# Substitutions in a nanobody directed at a Guillardia theta SPRY domain

An arginine on a strand of the target, a SPRY domain-containing protein from Guillardia theta, is the most distinctive residue of this site. It lies near several loops bearing acidic side chains and a short helical segment. The binder is a nanobody (VHH) of 114 residues. All structures and binding effects described here are computed predictions, not measurements.

Target sequence: MGNNAGKTVKSAVGKAQTVVEGGIHGLSACMSKDTGDISDIKKETPVTIGFHGPDIHFDDLRVSGSGVALASESISQDKAYFEVKIAKAEGRWGVGVCKQSVHSSDELNVEGEGWCLSSVQLEYGEGDVIGVTYDQSIFPTALRFYHNGEVLEELTITSIRGEVFPAVHVTDGAVVDCEFDGENGFAYPPPAGFTGVVSMRSVM

Starting nanobody: QVQLVESGGGLVQAEGSLRLSCLVSGDIGSLYILGWYRQAPGKQREFVARIFSKGKTRYADSVRGRFTISKDNSKKTLYLQMGSLQPEDTAVYYCRLDTPTVYWGQGTQVTVSS

Computed backbone of the complex, before any changes:
Amino acid sequence: MGNNAGKTVKSAVGKAQTVVEGGIHGLSACMSKDTGDISDIKKETPVTIGFHGPDIHFDDLRVSGSGVALASESISQDKAYFEVKIAKAEGRWGVGVCKQSVHSSDELNVEGEGWCLSSVQLEYGEGDVIGVTYDQSIFPTALRFYHNGEVLEELTITSIRGEVFPAVHVTDGAVVDCEFDGENGFAYPPPAGFTGVVSMRSVM
Amino acid sequence: QVQLVESGGGLVQAEGSLRLSCLVSGDIGSLYILGWYRQAPGKQREFVARIFSKGKTRYADSVRGRFTISKDNSKKTLYLQMGSLQPEDTAVYYCRLDTPTVYWGQGTQVTVSS
């Protein structure tokens, strides 16, 4: 129940802040061979906060307020890893993946659309790091959670379908620091074969 | 249905002590967090302390060493023992239960006079 969306969360209907940068599947003809000189591969676009609820606040990758926040990129690679550090251990939080529509909900636990580890499922403190692997190179696709580098195998989720974004929810004073692409360094080494979330907007 | 009922608030002199209780009724399952929050006049509600279902505790820095959270599972009661109280501790104190659903108590007033 807790890791699957077994409880319907009432979604807050509102206009999401639109991530207008290039769409999820929208890297276009500018990635053609005609633009393949090495200058086009200099920098990857950072993975930042994208769609989020109206009461979410963020500074860079630090998320606070109330609601759901998505990474700016969906997971397109076979094996993705990201981390979320619990900066303030007050309130409630969740860490996982969700469909784009979940950004308007109160929490990630939307049946069939969001999948997460939530704060009620473990004993945690400030500074603890939640690691997440999303493996779509296997069937069924597997979402696994790590607490300070140690896998929580019993909480693995395999019911995920469709396009998903790394995502968090916070409320009641919880604050989290996200690290999606690993550019600021992961606290723990990604499991073998996994890398940080990549930007579809990268020219390569 | 889950309900939370606080008691034990009141007026106390600075440096005094109070013990708050929160009676928890209903089926709350095995995965939960119980805690205390407080709201002073004109301030946002803030975290005070929590206790996880397996017993680990956490405290806000402003109360660490002065307040003790505990629970008695047989009595289905959450406690907050407040010592060395200061005027800055004056607030309405709320019991909170986190399950997949969030529950709040009605609050109990604590007033610390100087």

Numbering runs sequentially along each chain and follows no antibody scheme. The arginine is target R92, and the binder meets it with CDR3. Each variant is built on the running best and compared with it.

## R92 and the surrounding surface

The substitution V102->R replaces a CDR3 valine that rests against target R92. It is predicted to be unfavorable for binding. The variant has no reliable docked arrangement, possibly because it brings a second positive charge close to R92.

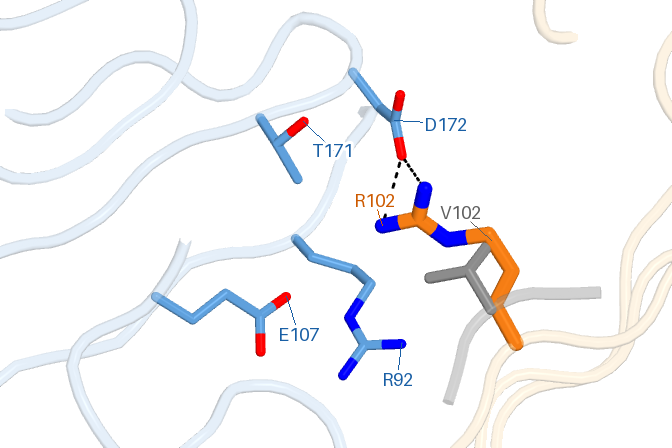
V102->R with target R92, E107, T171 and D172, showing the old side chain in gray, the new one in orange and target residues in blue. Throughout, dashed lines are the polar contacts of just the one model drawn; only those that persist from model to model count as bonds in the text.

K54->F changes a CDR2 lysine that only grazes target E123. Under this variant, interaction with the target is expected to be strongly disfavored. The model cannot place the binder with confidence. Losing a positive charge near the glutamate may matter, although so light a contact hardly explains the size of the effect.

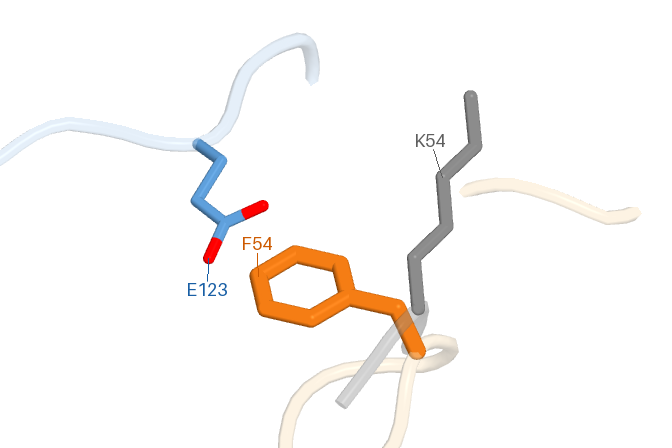
K54->F with target E123.

D98->F removes a CDR3 aspartate that lies against target R92 and forms a salt bridge with it. The computed binding verdict is much worsened. No dependable pose emerges, plausibly because phenylalanine adds bulk and offers the arginine no countercharge.

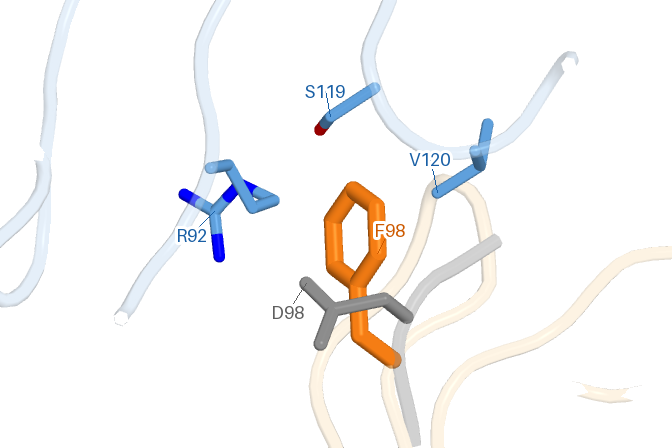
D98->F with target R92, S119 and V120.

I33->L alters the CDR1 residue that sits against V120 in the target's helical segment. The variant is predicted to lose affinity, and its position on the target is uncertain. Leucine matches isoleucine in size and hydrophobicity but branches farther from the backbone, which suggests that shape matters here.

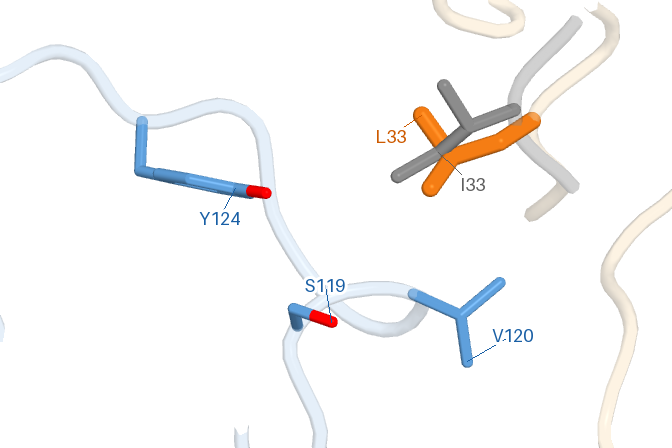
I33->L with target S119, V120 and Y124.

T99->S removes a methyl group from a CDR3 threonine whose backbone hydrogen-bonds to target R92. Carrying it, the binder forms a modelled interaction stronger than that of the running best, and the substitution is kept. S99 makes only marginal contact with R92, so the contacts do not explain the gain. An unbranched side chain may let the loop settle more easily.

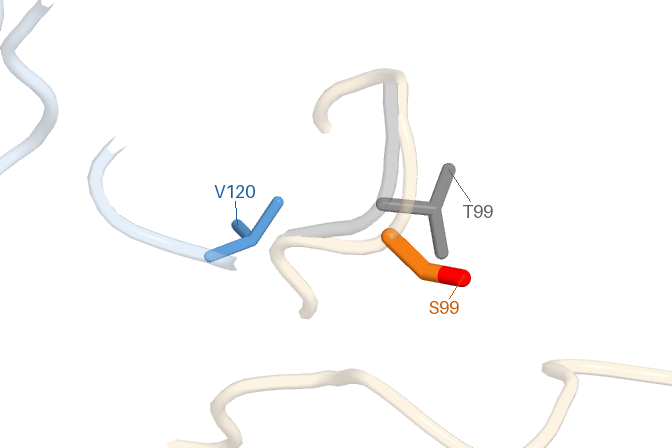
T99->S with target V120.

## CDR2 beside E123 and Y124

K56->H replaces a CDR2 lysine lying along target E123. Given this substitution, the variant is expected to fall far short of the running best, which now contains S99. Its docking is unresolved. Histidine is shorter and mostly uncharged at neutral pH, so it probably complements the glutamate less well.

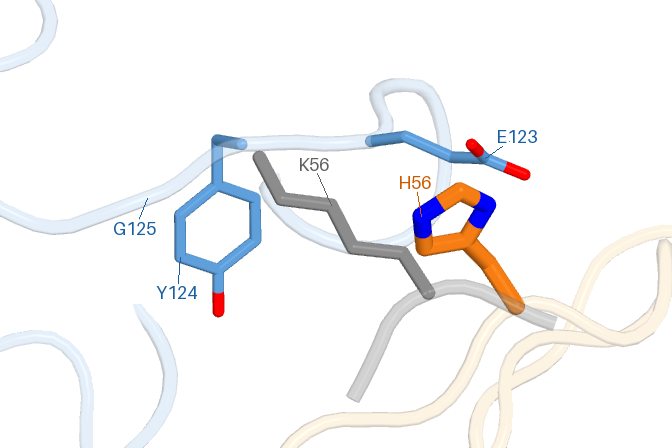
K56->H with target E123, Y124 and G125.

F52->H changes the CDR2 phenylalanine that rests on target E123 and Y124. The substitution is predicted to be highly unfavorable for binding. No well-defined complex results, suggesting that a smaller, more polar ring cannot supply the same packing surface.

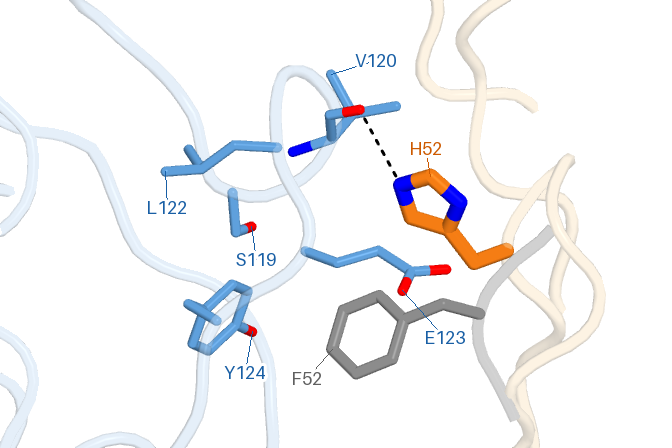
F52->H with target S119, V120, L122, E123 and Y124.

## The charged residues of CDR3

R96->N replaces a binder arginine that contacts target D172 through a salt bridge, while also sitting near the like charge of target R92. Under this variant, the modelled interaction is disfavored. N96 holds no persistent contact with the target, and binder R50 loses its hydrogen bond to the backbone of target A89. The salt bridge appears to be worth more than any relief from repulsion.

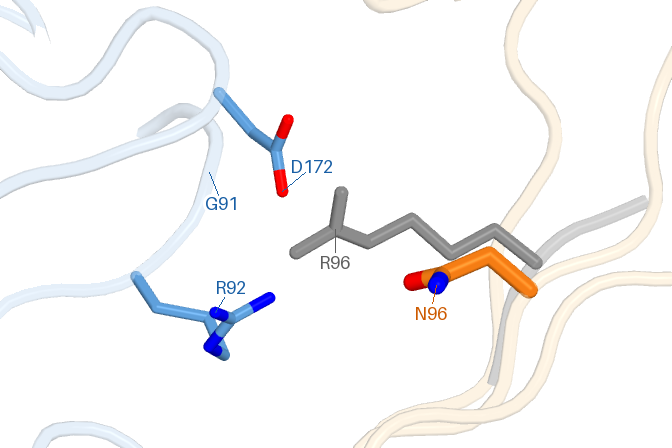
R96->N with target G91, R92 and D172.

D98->N converts the aspartate paired with target R92 into its neutral amide. The predicted verdict on binding is sharply worsened, and the binder finds no trustworthy placement. Asparagine is almost the same size as aspartate, so this result points to the negative charge as the essential feature.

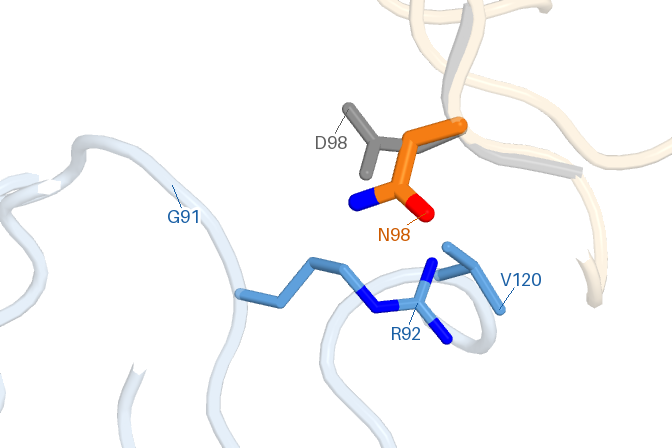
D98->N, laid onto the earlier design's pose, with target G91, R92 and V120.

## CDR2 across the target loops

R50->Y replaces a CDR2 arginine that, in the running best, hydrogen-bonds to target Y124 and to the backbone of A89 and G91, and leans on E90. The variant is expected to lose affinity for the target. Y50 contacts A89 and retains the hydrogen bond to its backbone, but gives up the other partners. A single hydroxyl probably cannot replace a charged group with several donors that links two loops.

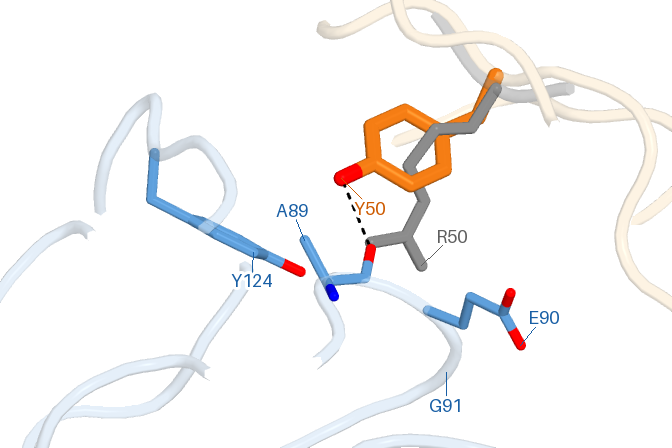
R50->Y with target A89, E90, G91 and Y124.

F52->L puts an aliphatic side chain in place of the ring that meets target E123 and Y124. Carrying it, the binder forms a computed interaction far weaker than that of the running best. The pose is indeterminate, so hydrophobicity alone seems insufficient at this position.

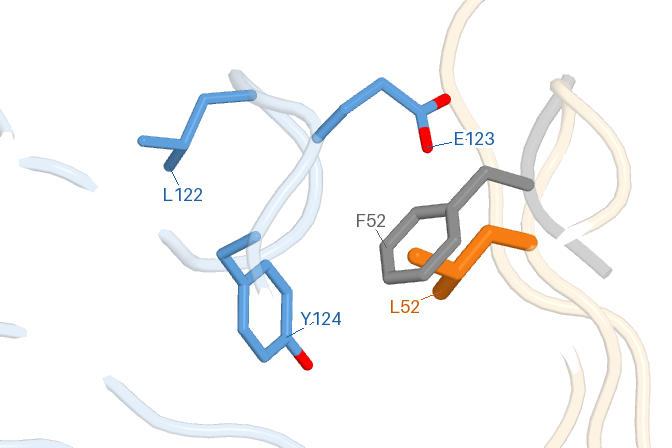
F52->L with target L122, E123 and Y124.

F52->I exchanges the same ring, and its contacts with E123 and Y124, for a beta-branched side chain. This variant is expected to bind far less well than the running best, and it yields no credible docking. Together with the histidine and leucine results, this suggests a need for a broad, flat, nonpolar surface.

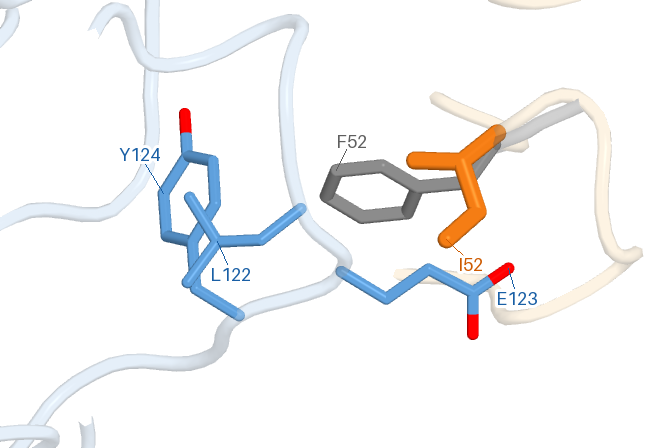
F52->I, laid onto the earlier design's pose, with target L122, E123 and Y124.

## The CDR3 loop and the flank of CDR2

D98->W places a large indole where the aspartate forms its salt bridge with target R92. It is predicted to be very unfavorable for binding, and the binder's orientation is left in doubt. Aromatic rings can stack on arginine, but phenylalanine, asparagine and tryptophan all lack the negative charge, which is the simplest explanation for their shared outcome.

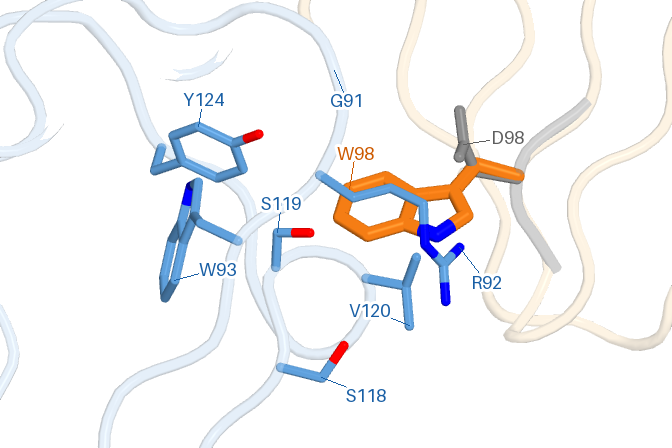
D98->W, laid onto the earlier design's pose, with target G91, R92, W93, S118, S119, V120 and Y124.

P100->E replaces a CDR3 proline whose backbone accepts a hydrogen bond from target R92. Under this variant, interaction with the target is predicted to be favored, and E100 joins S99 in the running best. The glutamate only brushes R92 and shows no salt bridge, so direct contacts do not account for the gain. Longer-range attraction to the arginine or a freer backbone could contribute.

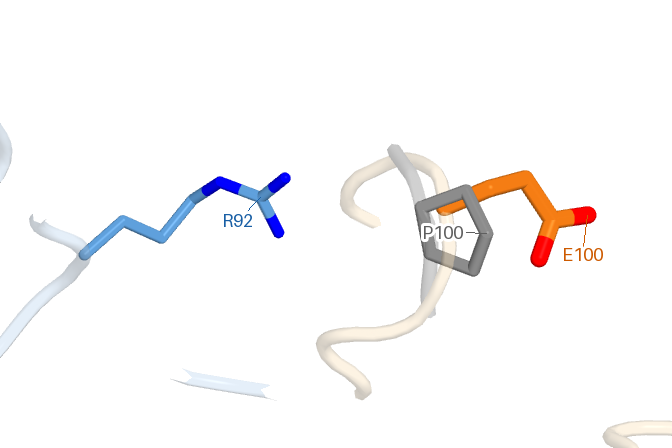
P100->E with target R92.

R58->Y changes a CDR2 arginine that lies against target G125. The computed binding verdict is improved, and the substitution is carried forward. Y58 rests on target A89 instead. The arginine made no salt bridge here, and a ring against the alanine may provide more useful nonpolar contact.

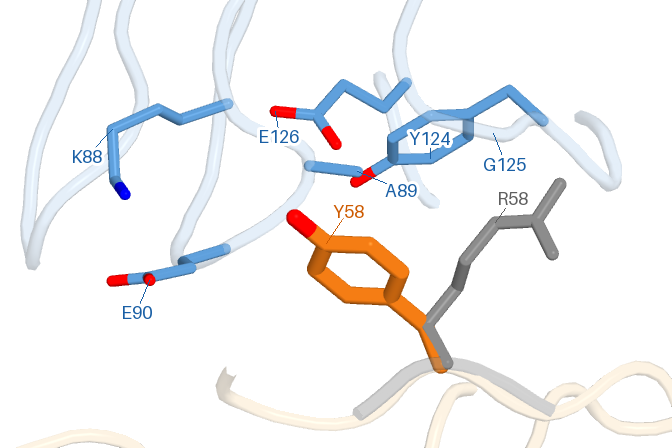
R58->Y with target K88, A89, E90, Y124, G125 and E126.

## The resulting interface

The overall best design carries R58->Y + T99->S + P100->E. It is predicted to bind far better than the starting nanobody, and its interface is modelled with confidence.

Final nanobody: QVQLVESGGGLVQAEGSLRLSCLVSGDIGSLYILGWYRQAPGKQREFVARIFSKGKTYYADSVRGRFTISKDNSKKTLYLQMGSLQPEDTAVYYCRLDSETVYWGQGTQVTVSS

In this complex, the backbones of binder S99 and E100 both hydrogen-bond to target R92. Binder K54 and G55 make backbone hydrogen bonds to target E123. In the framework, Y37 hydrogen-bonds to the backbone of target G91, and F47 remains against target E90.

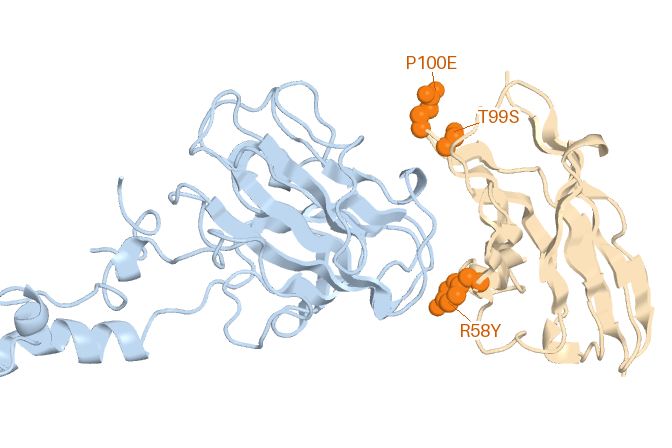
The whole final complex, with the target in pale blue, the binder in pale orange and the side chains that differ from the start as orange spheres.

## What the target wants from a binder

The predictions favor two salt bridges from CDR3: an aspartate at binder position 98 for target R92, and an arginine at 96 for target D172. Around R92, they favor serine over threonine at 99, glutamate over proline at 100, and valine over arginine at 102.

In CDR2, they favor an arginine at 50 to connect target A89, G91 and Y124, and a phenylalanine at 52 to cover E123 and Y124. Lysines suit positions 54 and 56 beside E123, and tyrosine suits 58 against A89. In CDR1, isoleucine at 33 is preferred to leucine against target V120.

The largest predicted losses come from removing the charge at 98, replacing the phenylalanine at 52 with smaller side chains, or trading the lysine at 54 or 56 for a ring. These are the changes most to avoid, and even conservative-looking swaps such as D98->N and I33->L are disfavored.